The target is a glutathione-dependent peroxiredoxin, an enzyme that reduces peroxides.

Target sequence: MITHIPDMTFKTRVRDDSIGGDNPFTWYDLTTDELFANKKVVVFSLPGAFTPTCSTSHLPRYEALYNEFKALGIDEIVCISVNDAFVMYQWGLKQNRENVFLLPDGNGEFTRKMGMLVDKSNVGFGMRSWRYSMVVDNKEVKKVFKEADFGDNCPIDPFEVSDADTMLAYLKSNA

The binder is a helical minibinder of 79 residues, starting from this sequence: HNYTPEQREEIADLEYFLANRRGKLERVAEKIEQAREKIRENGASEESERELLFLLALYAGVARNIEELAARLEEVLAQ

Predicted complex (target, then binder):
């Protein structure tokens, strides 16, 4: 069981209006220190942007409950997926996402270091994240909700414990 | 009603997730009953009280999610 967030860098894109033109974005190397140090962060990770469970249930419920998480002292809610920054940005637009940070783990490095990288060749996805959520306090992993039946080419997509309602209930009962 | 392909997909997704959440609500209700029985038989402890509080909060959250999904499904079906 991983107990601390690994040191690494995500390849992200950020808005920079000084660039101008129709695409005012540039690459930004976001470190795990910047994301997690001195913060209490809820993370959920999922198999892919634009996919049904992720788009209809997992992400929307975390977004809907965002203010309740903030009221319990959560600084950020982060959605991680093994997708590049361009895919994550477009997914965010389609989802009308406002508060949840969509974090691209396009190389799968964070997901691999967390021990959550799985082969999903059975559905043509390649290497993707297993579905899980966690609460992280200053880079220390305090709780992980990992979906059952972890493995490569799992014939089902379990969604029982990594949802926002489970995380929120956990935080309320351990406040 | 003649639904678009996009509407048909949303309806199917909502029906699937509504069934999923209702199943979870039933399982949480069973766990609540089990937790209460343990307290009744063995007396309350800090651990058993925390477990019951967790389950009650979870029940309330899932129930609200079901209400919202059902309302959304009704909206899409009426289009």
């Amino acid at each position: 069981m991983i107990t601390h967030i690994p040191d690494m860098t995500f390849k992200t894109r950020v808005r920079d209006d000084s660039i101008g033109g129709d695409n005012p974005f540039t690459w930004y190397d976001l470190t795990t220190d910047e994301l997690f140090a001195n913060k209490k962060v809820v993370v959920f990770s999922l198999p892919g942007a634009f996919t049904p469970t992720c788009s209809t249930s997992h992400l929307p419920r975390y977004e809907a409950l965002y203010n309740e998480f903030k009221a319990l002292g959560i600084d950020e809610i982060v959605c991680i997926s093994v997708n590049d920054a361009f895919v994550m940005y477009q997914w965010g637009l389609k989802q009308n996402r406002e508060n949840v940070f969509l974090l691209p783990d396009g190389n799968g490095e964070f997901t691999r270091k967390m021990g959550m990288l799985v082969d999903k060749s059975n559905v043509g996805f390649g290497m993707r994240s297993w579905r899980y959520s966690m609460v992280v306090d200053n880079k220390e992993v305090k709780k992980v909700f990992k979906e059952a039946d972890f493995g490569d080419n799992c014939p089902i997509d379990p969604f029982e414990v990594s949802d926002a309602d489970t995380m929120l209930a956990y935080l309320k009962s351990n406040a | 009603h003649n639904y678009t392909p996009e509407q048909r997909e949303e309806i199917a997704d909502l029906e699937y997730f509504l069934a999923n959440r209702r199943g979870k609500l039933e399982r949480v209700a069973e766990k609540i009953e089990q937790a209460r029985e343990k307290i009744r038989e063995n007396g309350a402890s800090e651990e058993s009280e925390r477990e019951l509080l967790f389950l009650l909060a979870l029940y309330a959250g899932v129930a609200r999610n079901i209400e919202e999904l059902a309302a959304r499904l009704e909206e899409v079906l009426a289009q």

The site on the target includes a helical stretch from Pro52 to Arg61, a loop carrying Phe159, Glu160 and Asp163, and a helix running from Asp165 to Asn174, with Phe145 on a nearby strand. The binder faces it with its first two helices. Every structure and binding effect here is a computed estimate, presumably reasonable but never measured.

## Position 24, arginine

Q: Is the predicted effect of K24R on affinity positive, negative or null?

A: Essentially null. The binder's Lys24 lies against the target's Glu160, hydrogen-bonds to its backbone and to Thr166, and forms a salt bridge with Asp163. Arginine does much the same, but pairs its charge with Glu160 instead. Either long, positive side chain seems to suit this acidic loop. Lys24 stays.

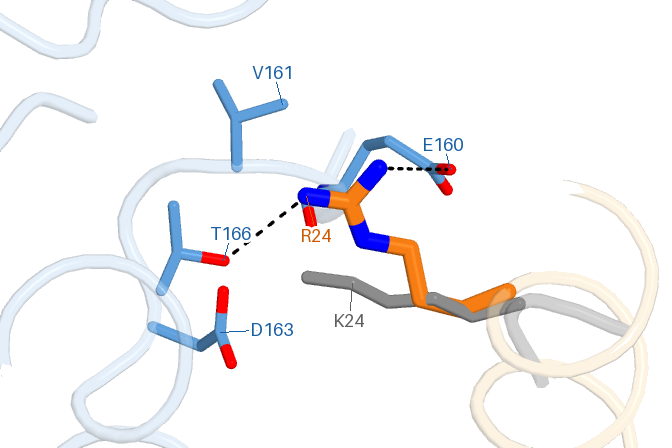
K24R beside the target's Glu160, Asp163 and Thr166, with the old side chain gray, the new one orange and target residues blue. In every panel, a dashed line is a polar contact in that particular model; the text counts only contacts that most of the models share.

## Position 24, aspartate

Q: Is the K24D mutant expected to bind more tightly than the best design so far?

A: No; predicted binding is much weaker. Aspartate keeps none of lysine's contacts with the target's Glu160, Asp163 and Thr166. It is probably too short to reach them, and its negative charge is likely repelled by the loop. A new salt bridge from the binder's Arg21 to the target's Asp165 does not compensate, and the swap is dropped.

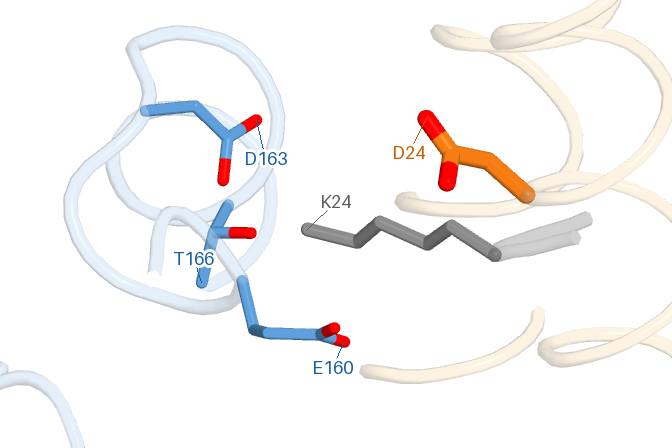
K24D with the target's Glu160, Asp163 and Thr166.

## Positions 13 and 68

Q: Does the mutant with D13N and E68M show enhanced affinity in the model?

A: Yes, enhanced, and it becomes the best design so far. The binder's Asn13 rests on the target's Thr56, just as aspartate does. Met68 gives up glutamate's salt bridge to the target's Arg61 and only grazes that residue, while the binder's Arg21 now leans on the target's Phe159. Shedding negative charge may help near an acidic site, but neither swap can be credited separately.

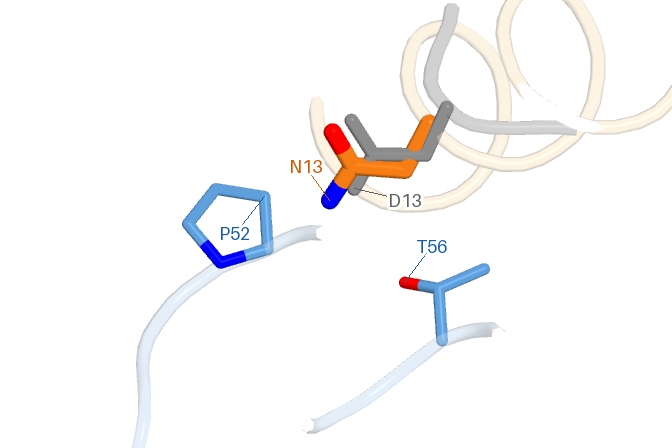
D13N with the target's Pro52 and Thr56.

## Positions 27 and 54

Q: Suppose R27H and F54W are present. Is this predicted to be a poorer binder?

A: Yes, a much poorer one. The binder's Arg27 forms a salt bridge with the target's Glu160, which the shorter, mostly neutral histidine loses. Phe54 sits against the target's Thr166, Ala169 and Tyr170, whereas the larger tryptophan trades Thr166 for Ser173. Either the lost charge pair or the altered fit could be responsible, and neither swap is kept.

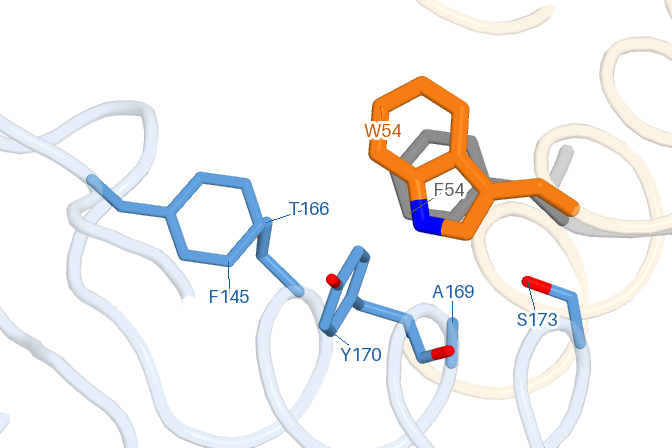
F54W among the target's Phe145, Thr166, Ala169, Tyr170 and Ser173.

## Positions 21 and 50

Q: Is modelled complex formation favoured or disfavoured by R21Q with R50Q?

A: Neither; it is about unchanged, so both arginines stay. The binder's Gln21 loses arginine's hold on the target's Phe159 and Asp163. Gln50 keeps a hydrogen bond to the backbone of the target's Ser173 and adds one to Asn174, and the binder's Arg64 pairs with the target's Glu68. These gains may offset the loss, or Arg21 may matter less than its contacts suggest.

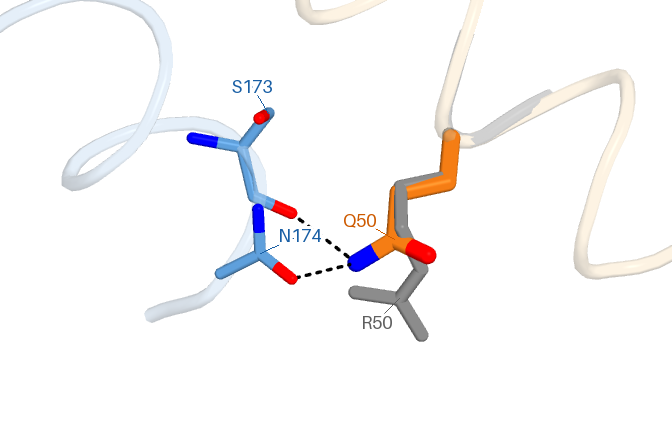
R50Q with the target's Ser173 and Asn174.

## Positions 54 and 62

Q: Does predicted binding survive F54Q and V62H intact?

A: No, it weakens sharply, and both swaps are dropped. The binder's Gln54 still meets the target's Ala169 and Tyr170 but slips from Thr166 toward Ser173, and a polar amide probably covers this patch less well than an aromatic ring. His62, like valine, only brushes the target around Asp165. The binder also loses the bonds from Arg21 to Asp163 and from Lys24 to Thr166, so the damage may extend beyond the swapped positions.

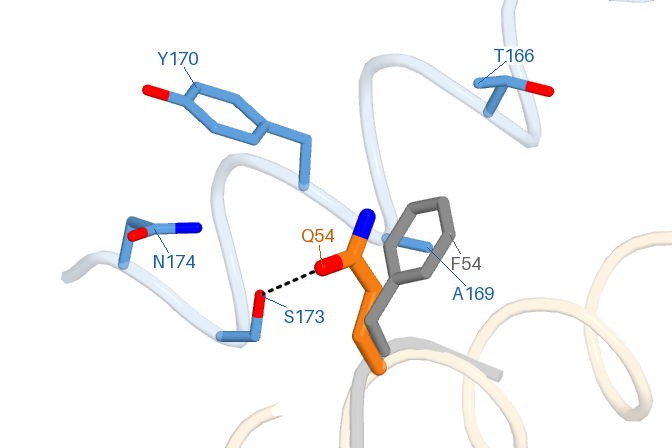
F54Q with the target's Thr166, Ala169, Tyr170, Ser173 and Asn174.

## Positions 50 and 54

Q: Is the computed effect of R50S with F54L positive, negative or null?

A: Negative, so neither is kept. The binder's short Ser50 loses arginine's hydrogen bond to the target's Ser173. Leu54 rests on Ser173 rather than on Thr166, Ala169 and Tyr170, and the binder's Ala57 comes away from Ala169. Hydrophobicity alone may not replace the shape of phenylalanine, although every replacement of Phe54 so far comes with a second swap.

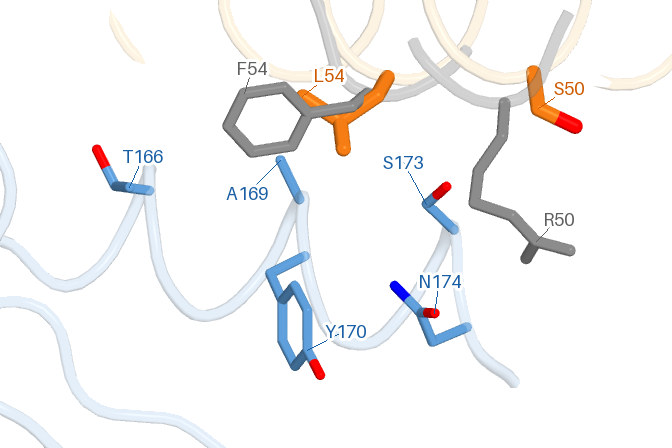
F54L and R50S with the target's Thr166, Ala169, Tyr170, Ser173 and Asn174.

## Position 62

Q: Is the V62Y mutant predicted to bind more tightly than the best design so far?

A: No, far less tightly. The binder's Val62 hardly reaches the target's Asp165, whereas tyrosine presses against it and hydrogen-bonds to Asp163 and Thr166. However, the binder's Arg21 loses its contacts with Phe159 and Asp163. Since R21Q is tolerated alongside R50Q, that loss may not be the whole cause; the bulky ring may also crowd the interface. Val62 stays.

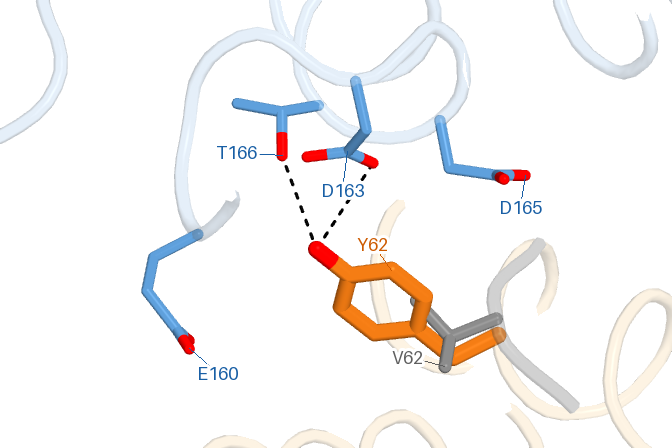
V62Y with the target's Glu160, Asp163, Asp165 and Thr166.

## Position 64

Q: Does the R64Q mutant show enhanced predicted affinity?

A: No, it is greatly diminished, and Arg64 stays. This binder arginine only skims the target's Arg61, and glutamine makes no lasting contact. The binder's Phe54 also loses touch with the target's Thr166, but these small changes do not explain so large a drop.

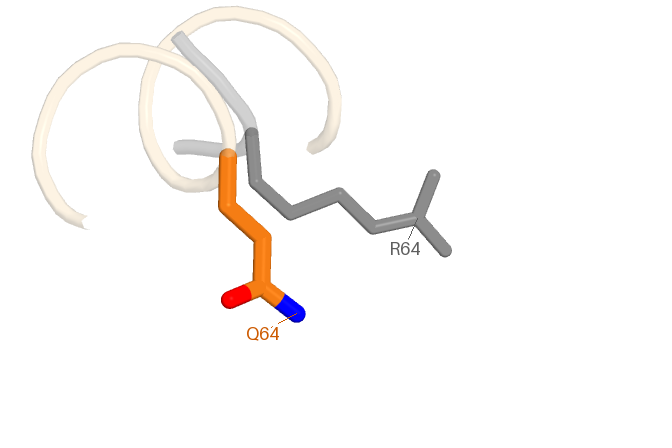
R64Q, with the old binder laid onto the new pose and no target residue near enough to draw.

## Position 17

Q: Suppose F17A is present. Does the model make this a poorer binder?

A: No, a better one, and it becomes the best design so far. The binder's Phe17 covers the target's Pro52, Thr53, Thr56 and Ser57, while alanine only grazes the last two. The binder's Leu14 now settles on Thr56. The ring may be an awkward fit on this fairly polar surface, and removing it may let the helix sit more comfortably.

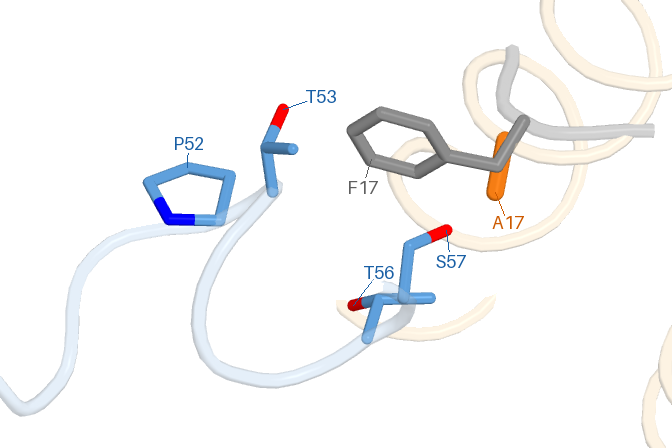
F17A with the target's Pro52, Thr53, Thr56 and Ser57.

## Positions 17 and 64

Q: Is predicted complex formation favoured or disfavoured by A17H with R64Q?

A: Strongly disfavoured, and both are dropped. The model cannot place this mutant reliably, so its contacts cannot be read. Histidine returns a ring to the binder position facing the target's Thr56 and Ser57. Glutamine removes a positive charge near the target's Arg61 and Lys172, which might seem helpful, but R64Q alone already fares badly in an earlier design and could account for the result.

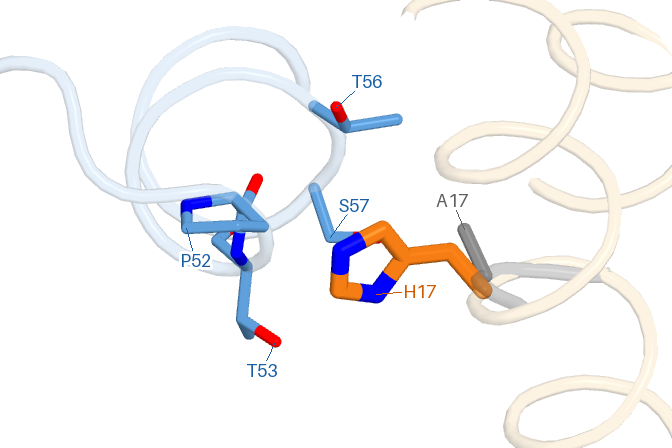
A17H, with the mutant laid onto the earlier design's pose, beside the target's Pro52, Thr53, Thr56 and Ser57.

## Positions 17 and 61

Q: Does modelled binding survive A17L and G61W intact?

A: No, it weakens greatly, and neither is kept. The binder's Leu17 lies against the target's Ser57. Trp61 retains glycine's backbone hydrogen bond to the target's Arg61 and spreads across the target's Leu65, Glu68, Asp165, Leu168 and Lys172. The binder's Arg50 meanwhile lifts off Ser173. Despite the wider contact, bulk at either position may disturb how the helices sit.

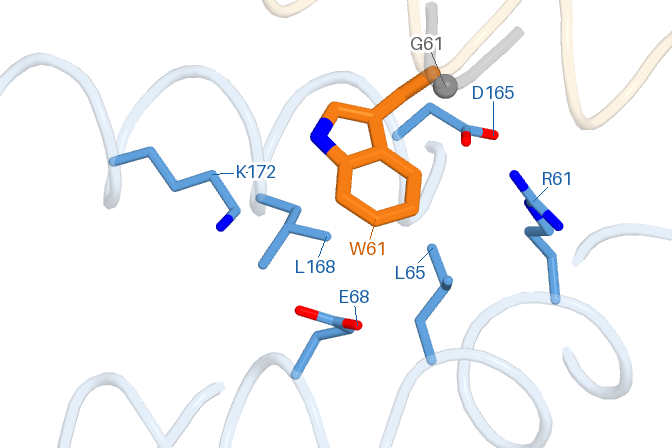
G61W among the target's Arg61, Leu65, Glu68, Asp165, Leu168 and Lys172.

## Position 14

Q: Is the expected effect of L14E on affinity positive, negative or null?

A: About null, so Leu14 stays. Glutamate rests on the target's Thr56 as leucine does, though the binder's Asn13 loses that contact. The position is probably exposed enough to accept a charge while the side chain's carbon stem touches the threonine.

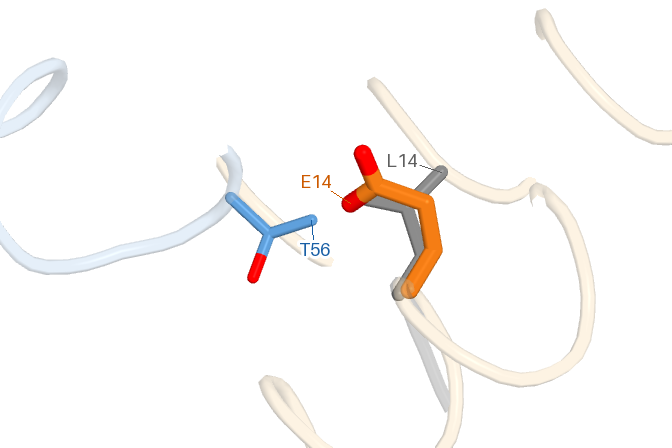
L14E with the target's Thr56.

## Positions 58 and 62

Q: Is the mutant with L58N and V62T predicted to bind more tightly than the best design so far?

A: Yes, more tightly, and both swaps are carried forward. The binder's Leu58 lies against the target's Asp165 and Thr166, while asparagine hydrogen-bonds to Thr166 and also touches Ala169. Thr62, about the size of valine, sits lightly by Asp163 and Asp165. The binder's Arg21 and Arg27 nestle against the acidic loop, though Lys24 loses its bond to the Glu160 backbone. Small polar groups plausibly suit this polar patch, but the credit belongs to the pair.

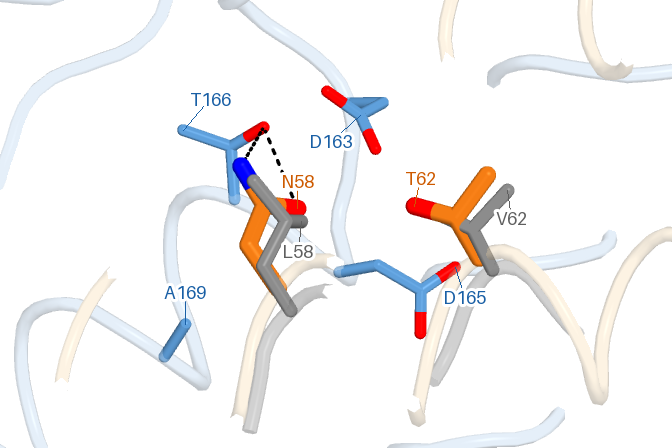
L58N and V62T with the target's Asp163, Asp165, Thr166 and Ala169.

## Position 21

Q: Does the R21K mutant show enhanced computed affinity?

A: No, comparable, so Arg21 stays. The binder's lysine still lies on the target's Phe159 but lacks arginine's hydrogen bond to that backbone and its salt bridge with Asp163. The binder's Met68 gains contact with the target's Arg61. As with glutamine here, the result suggests that those polar bonds are dispensable.

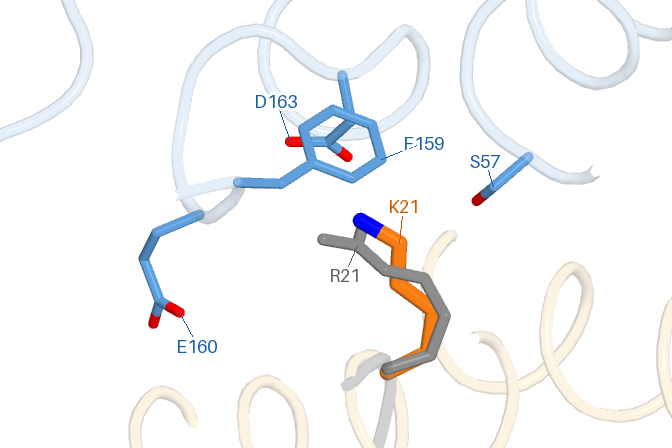
R21K with the target's Ser57, Phe159, Glu160 and Asp163.

## The resulting design

The best design overall carries D13N, F17A, L58N, V62T and E68M. It is predicted to bind far better than the starting design, with a confidently modelled interface.

Final sequence: HNYTPEQREEIANLEYALANRRGKLERVAEKIEQAREKIRENGASEESERELLFLLANYAGTARNIEMLAARLEEVLAQ

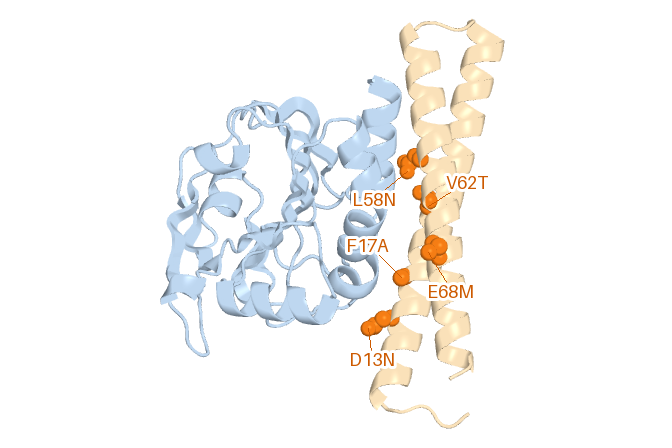
The final complex, with the target pale blue, the binder pale orange and side chains that differ from the start as orange spheres.

## What this target wants

The predictions favour long, positive side chains facing the target's acidic loop. Binder position 24 takes lysine or arginine but not aspartate, Arg27 pairs with Glu160, and position 21 is more forgiving. Against the target's Phe145, Thr166, Ala169 and Tyr170 they favour Phe54, although its alternatives are only tried alongside other swaps. Beside the target's Asp163, Asp165 and Thr166, they favour the small polar pair of Asn58 and Thr62.

Facing the target's Thr56 and Ser57, alanine is preferred at binder position 17, while position 14 accepts leucine or glutamate. Neutral Asn13 and Met68 are favoured together over the original acids, and Arg64 is worth keeping despite its slight contact. The predictions argue against rings at position 62 and, less certainly, bulk in place of Gly61. On this surface, a large side chain that adds contacts can still lower predicted affinity.